Researcher: Which surface does this nanobody cover on its target, the bacterial small ribosomal subunit protein uS8?

Target: MDSISDLIVRIKNASDAEKDSVTISYSKIKAAVLDVLEKEGYVKSVTKRGKKIHKSIEIGLIYDQYGPRVKGVERVSKLSKRIYSGAADLKPVKHGHGMTILTTPKGVMTDREARKQKLGGELLFKIW

Starting nanobody: QLQLVESGGGLVQPGGSLRLSCEASGFTFSNYFDAWYRQAPGKQRELVAFITSRGGTNYADSVKGRFTISRDNAKNTVYLQMNSLRPEDTAIYYCAKIVYDDDYDRESYWGKGTPVTVSS

Co-folded model of the target and the binder:
């Protein structure tokens, strides 16, 4: 399982199990994605722990009276088949209530930010 | 050790054209963006155009319709065709390769830059 699939599956599984947090191994891409998810309100906190090769990330999860904030995840690109899209071809997820996370020349960002900056890139996953 | 070498810059009159080249040597990558940036005196470096590994192109509004990015994979070379040049296009132009490996670790590689001056 690649790093992106591992990340989103662990978040979804921990959310379904109503856990307060989930801890994963560190990677640069996981940290970059989590920074975006925290900014967009999908996770409560992102805390790096440990040193050097034993780094981990603790992810705080969000709940309300209707259940977890993270309702679903969908992997888009896979290492065996990468999916790219131009800025004009990015479409809203769940009528704007979710988002797509993508890589661009300027880093990891949401479909909304990519459209605003007129950037395309590789579609990593959807979350809602 | 990836090396990027720009060429094709120079002095040109307004309305003129230049073709910038960026030749890469070293490792090749399967997941990357080839990009041109520019930096005018006293300004921040800005993205001008990029092309994805699948061939999709993107342009800054200020150059759209005047500049064309292309790639020749056989020569490992990226081009920026600049037409209808304006004094505002005066800058040092840098090519860059932004690489995401199989674990999506991001690396950026930059050329030394090639100066372009648009002046009458």

Modeller: It covers the target's Thr103–Lys106 and Lys118–Glu122 stretches, along with Arg82, Tyr84 and a hydrophobic patch of Ile4, Ile29 and Leu124. Numbering is sequential along each chain, not an antibody scheme. All structures and binding effects here are computed, not measured.

Researcher: The starting design is our template until something beats it. Should I expect Phe33→Val, Phe50→Ile and Asp103→Glu together to leave binding intact, or change it?

Modeller: Change it, for the worse, by prediction. The binder's Phe33, in CDR1, and Phe50, in CDR2, both rest against target Pro105, while its Asp103 only grazes the surface. The variant has no reliable pose. Losing the rings may matter, but no mutation is isolated.

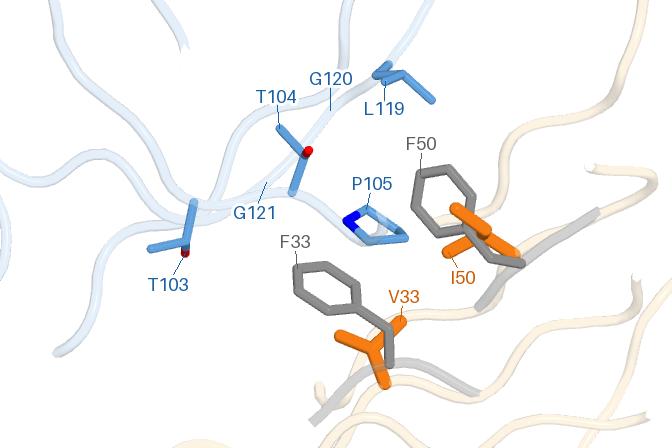
Phe33→Val and Phe50→Ile overlaid on the template's pose near Pro105 and Gly120, with old side chains gray, new ones orange and target residues blue. Throughout, dashed lines are the polar contacts of just the one model drawn; the text follows the consensus of the predictions, so the two can differ.

Researcher: Should Phe33→Leu alone bind worse than the template?

Modeller: Yes, it is predicted to, and its placement is uncertain. Leucine stays hydrophobic but probably cannot match the flat ring's fit against target Thr104, Pro105 and Gly121.

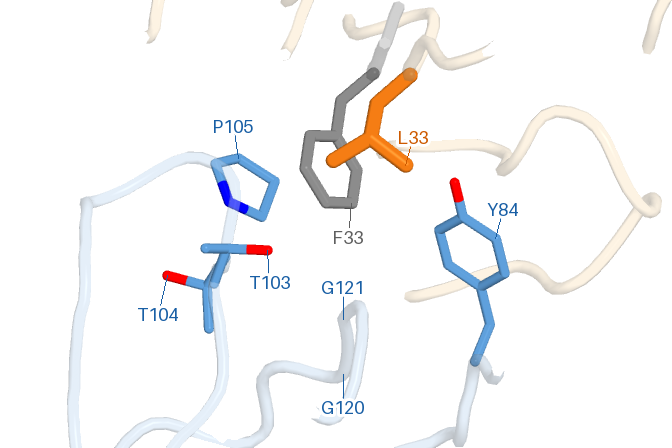
Phe33→Leu beside target Thr104, Pro105 and Gly121.

Researcher: Do Asn58→Gln, Tyr100→His and Asp102→Met make the association less stable?

Modeller: Yes, predicted stability falls. In the template, Asn58 and Tyr100 hydrogen-bond to the backbone of target Lys118 and Thr104, respectively, and Asp102 forms a salt bridge with target Arg82. Methionine cannot keep that charge pair, but without a dependable pose the cause stays open.

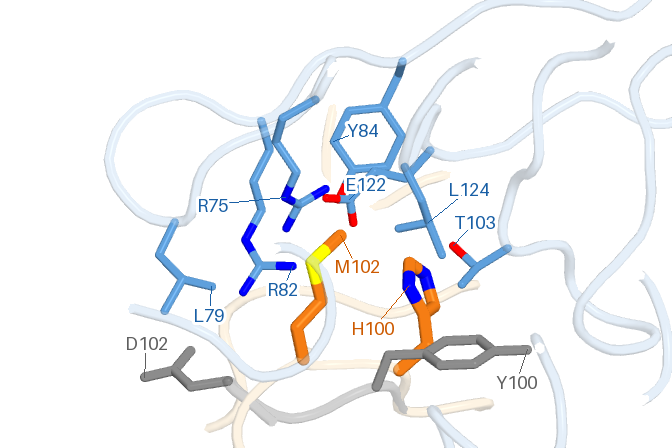
Asp102→Met and Tyr100→His overlaid near target Leu79, Arg82 and Thr103.

Researcher: If the template acquires Phe33→Trp, Phe50→Val and Asp105→Ile, which way would binding move?

Modeller: Downward, most likely, with no settled pose predicted. One side chain against target Pro105 grows and another shrinks, which may spoil the fit. The binder's Asp105 only brushes target Lys28 and Ile29, but could contribute too.

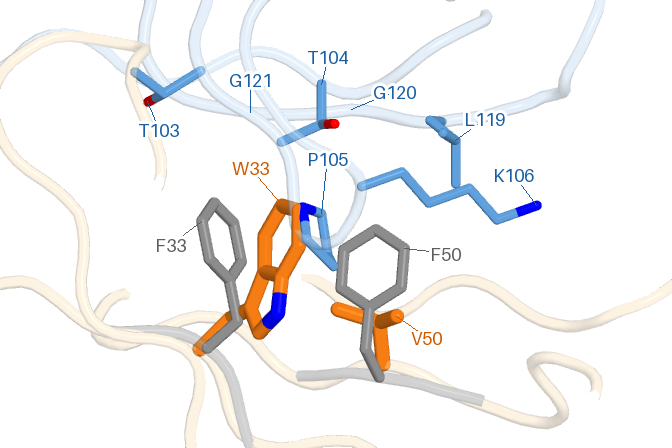
Phe33→Trp and Phe50→Val overlaid near target Pro105, Leu119 and Gly121.

Researcher: Does Tyr100→Phe improve binding?

Modeller: No, predicted binding worsens. This CDR3 tyrosine lies against target Thr103 and hydrogen-bonds to the Thr104 backbone. The variant cannot be placed reliably, yet lacks only a hydroxyl, suggesting that group helps anchor the loop.

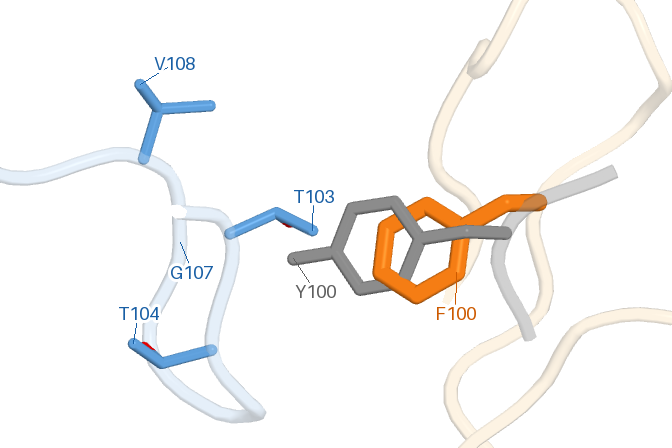
Tyr100→Phe beside target Thr103 and Thr104.

Researcher: In which direction do Phe33→Tyr, Asp103→Gln and Tyr104→Phe push binding?

Modeller: Sharply upward in the predictions, making this the template. Tyr33 keeps the old ring's packing, reaches target Tyr84, and adds hydrogen bonds to the Thr103 side chain and the backbones of Thr103 and Glu122. The binder's Gln103 and Phe104 make no lasting contact here, so Tyr104's packing and its bonds to target Arg82 and Glu122 disappear. Tyr33 plausibly drives the gain, though this round cannot separate the mutations.

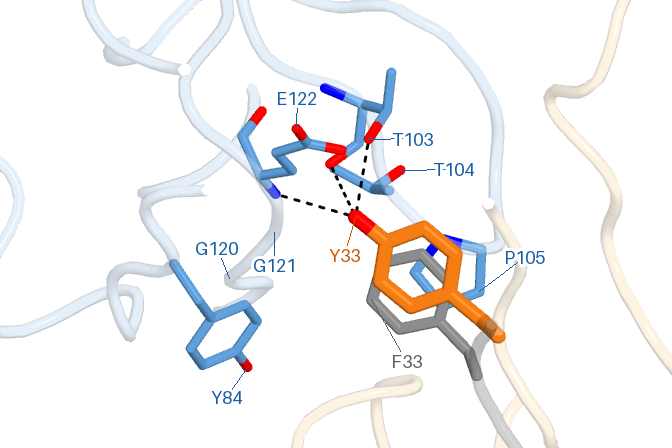
Phe33→Tyr among target Tyr84, Thr103, Pro105 and Glu122.

Researcher: On this template, should I expect Tyr100→Phe to leave binding intact?

Modeller: No, predicted binding is far worse, with no trustworthy pose. Tyr100 still bonds to the target's Thr104 backbone in the template, so the hydroxyl appears important in both backgrounds.

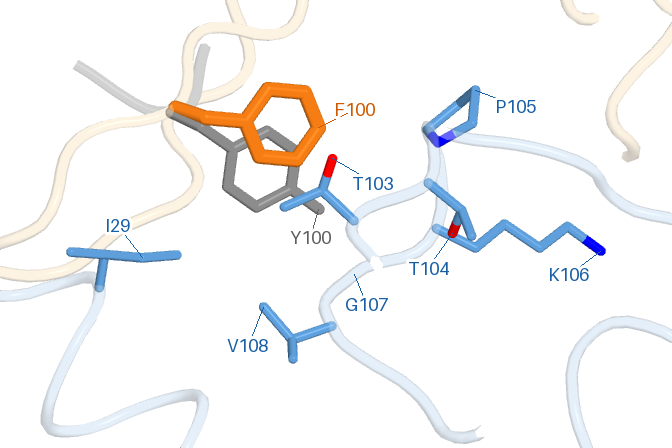
Tyr100→Phe overlaid near target Ile29, Thr103 and Thr104.

Researcher: Should the Asp102→Ser variant bind worse than the template?

Modeller: Yes, far worse, as modelled. Asp102 has no persistent target contact in this template, and serine merely grazes target Leu79, so the contacts don't explain the drop.

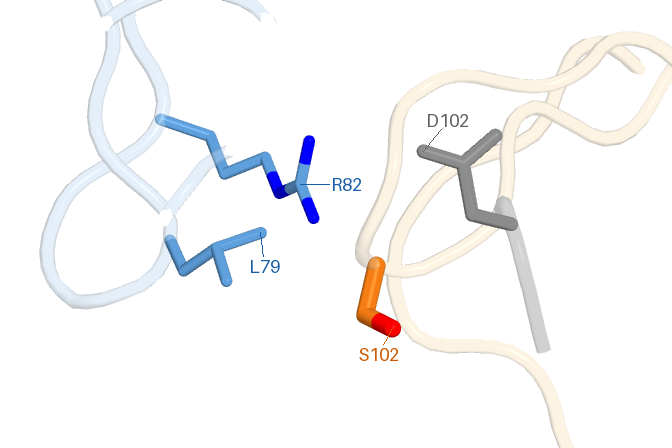
Asp102→Ser near target Leu79 and Arg82, with the template overlaid on the variant's pose.

Researcher: Does Asp102→Gly make the association less stable?

Modeller: Yes, much less stable by prediction, and the pose is unresolved. Since serine also loses, aspartate's charge or influence on CDR3's shape may matter.

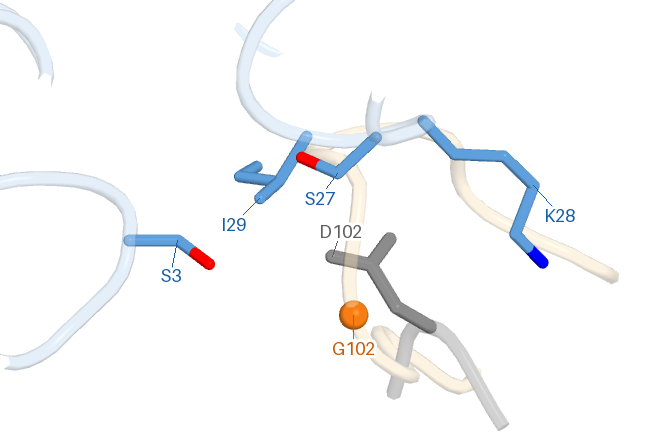
Asp102→Gly overlaid near target Ser3, Lys28 and Ile29.

Researcher: If the template acquires Asn58→Tyr, where would binding move?

Modeller: Steeply downward, the predictions say. Asn58 sits lightly against target Lys118, Leu119 and Gly120. A bulky ring may not fit beside that loop, though there is no reliable pose to confirm it.

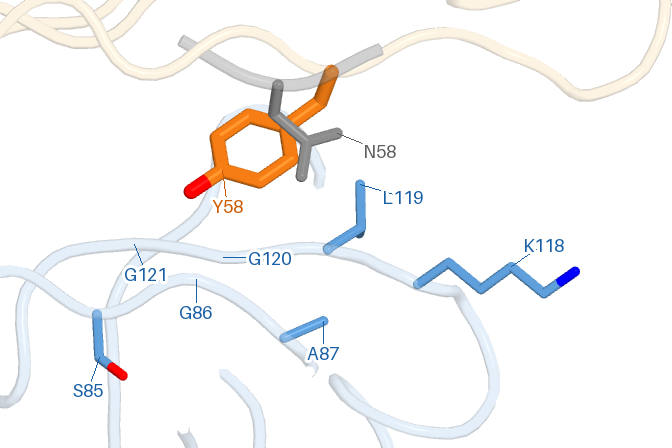
Asn58→Tyr beside target Lys118, Leu119 and Gly120.

Researcher: Do Arg54→Ser, Ile98→Val and Arg106→Tyr improve binding?

Modeller: No, computed binding is worse. Ser54 still skims target Arg82, and Val98 still meets Pro105. Where the binder's Arg106 hardly reaches the target, Tyr106 lies against Ile29, Thr103, Gly107 and Val108 and bonds to the Thr104 backbone. The binder's Tyr100 loses its own bond there, which may outweigh new bonds elsewhere, but no single mutation can be blamed.

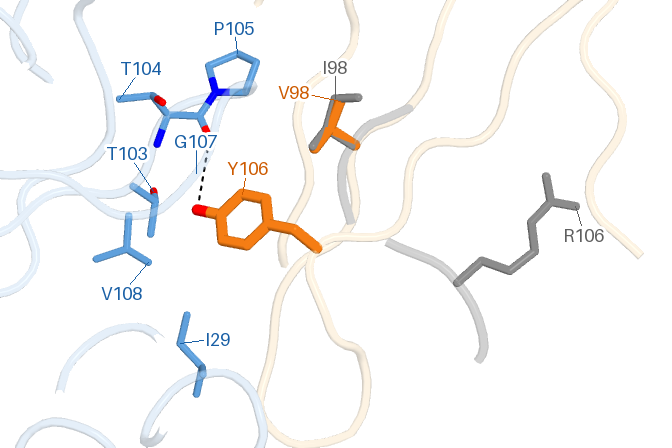
Arg106→Tyr and Ile98→Val near target Ile29, Thr104 and Pro105, overlaid on the variant's pose.

Researcher: In which direction does Ser108→Asp push binding?

Modeller: Upward, by prediction, so it joins the template. Neither side chain holds a target contact, but the binder's Arg106 gains a hydrogen bond to the target's Thr104 backbone. The effect may be indirect, through CDR3's conformation.

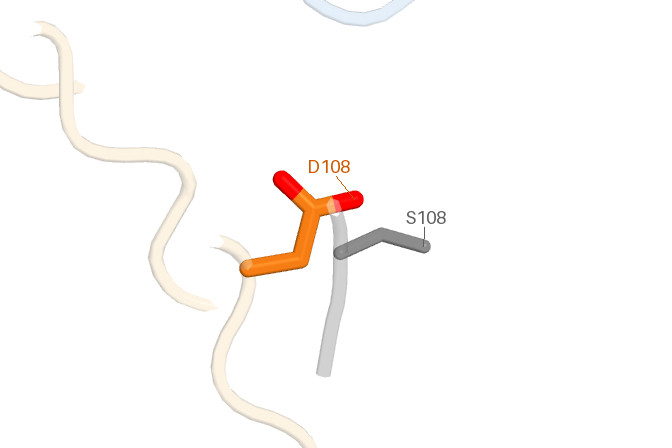
Ser108→Asp, with no target residue close enough to draw.

Researcher: Should I expect Tyr33→His to leave binding intact, or change it?

Modeller: Change it, much for the worse, with no convincing pose predicted. The shorter histidine probably cannot both cover target Pro105 and reach Thr103 and Glu122 as tyrosine does.

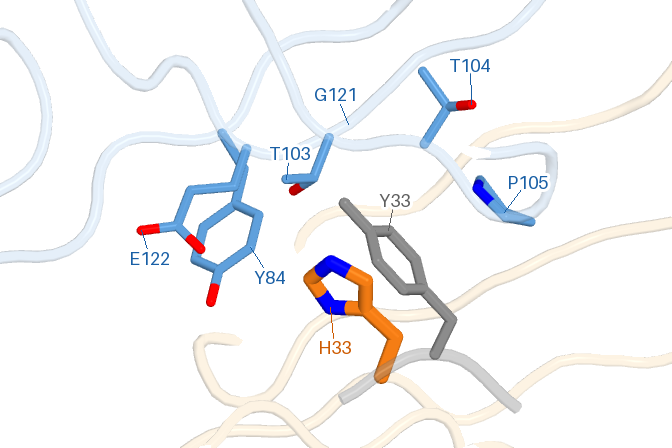
Tyr33→His among target Thr103, Pro105 and Glu122.

Researcher: Should Asn31→Pro bind worse than the template?

Modeller: Yes, it is expected to bind far worse. Asn31 leans on target Arg82. Proline restricts the backbone and removes its amide hydrogen, possibly distorting CDR1, though the variant's placement is uncertain.

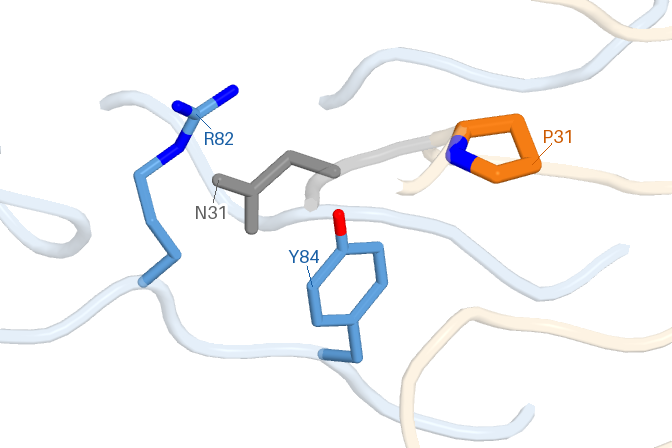
Asn31→Pro overlaid near target Arg82 and Tyr84.

Researcher: Does Gln103→Asp make the association less stable?

Modeller: No, it is predicted to become more stable, and the template keeps this reversion. Aspartate retains the hydrogen bonds glutamine now makes to target Ser3 and adds packing against Asp2 and Ser3. That closer fit apparently outweighs the like charge of Asp2 and the loss of binder Arg106's bond to target Thr104.

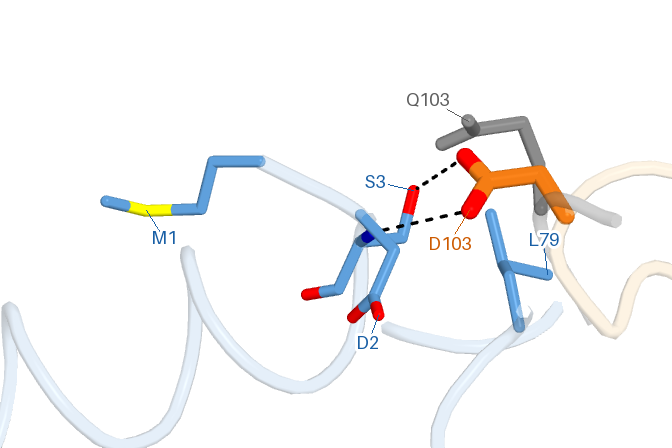
Gln103→Asp beside target Asp2 and Ser3.

Researcher: If the template acquires Arg106→Lys, which way would binding move?

Modeller: Far downward, as computed. Arginine hydrogen-bonds to the target's Pro105 backbone, whereas lysine rests against Gly107. The binder also loses Tyr100's backbone bond to target Arg82 and Asp103's bond to the Ser3 backbone. Positive charge alone seems insufficient.

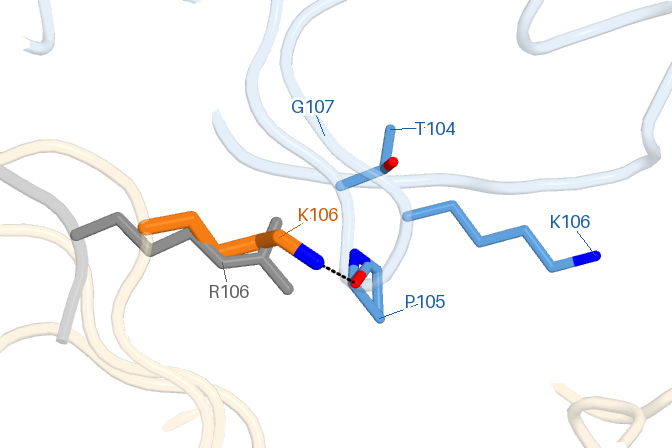
Arg106→Lys beside target Pro105 and Gly107.

Researcher: Does Asp101→Tyr improve binding?

Modeller: No, it makes predicted binding much worse. Aspartate only brushes target Arg82, and tyrosine only brushes Ile29. The same Tyr100 and Asp103 bonds vanish as in the previous round, suggesting that CDR3 shifts.

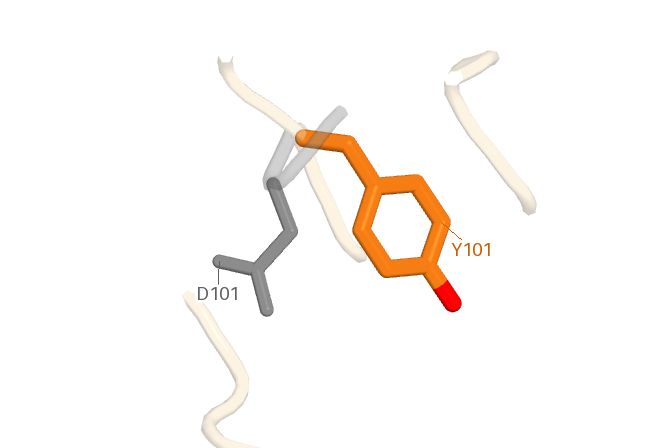
Asp101→Tyr overlaid on the variant's pose, with no target residue close enough to draw.

Researcher: Which design is best overall?

Modeller: The one carrying Phe33→Tyr, Tyr104→Phe and Ser108→Asp. It is predicted to bind far better than the start, with a confidently modelled interface.

Its sequence: QLQLVESGGGLVQPGGSLRLSCEASGFTFSNYYDAWYRQAPGKQRELVAFITSRGGTNYADSVKGRFTISRDNAKNTVYLQMNSLRPEDTAIYYCAKIVYDDDFDREDYWGKGTPVTVSS

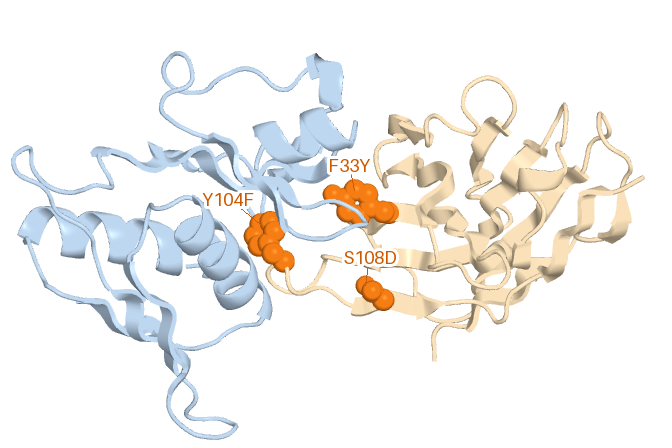
The final complex, with the target pale blue, the binder pale orange and side chains that differ from the start as orange spheres.

Researcher: What does this target want from a binder?

Modeller: The predictions favor hydrophobic packing around target Pro105, supplied by the binder's Tyr33, Phe50 and Ile98, together with hydrogen bonds to the target's backbone. Tyrosine suits binder positions 33 and 100, offering both a ring and a hydroxyl, and arginine suits 106. In the final model, the binder's Phe104 covers target Ile4, Ile29, Leu79 and Leu124, although its benefit is never isolated. Around the edge, CDR2 meets target Tyr84, and the binder's Asn58 and Asp61 hold target Lys118.

They also favor aspartate at binder positions 101, 102, 103 and 108 over the alternatives tried, even where it scarcely meets the target. They disfavor leucine or histidine at 33, losing the hydroxyl at 100, proline at 31, a bulky ring at 58 and lysine at 106.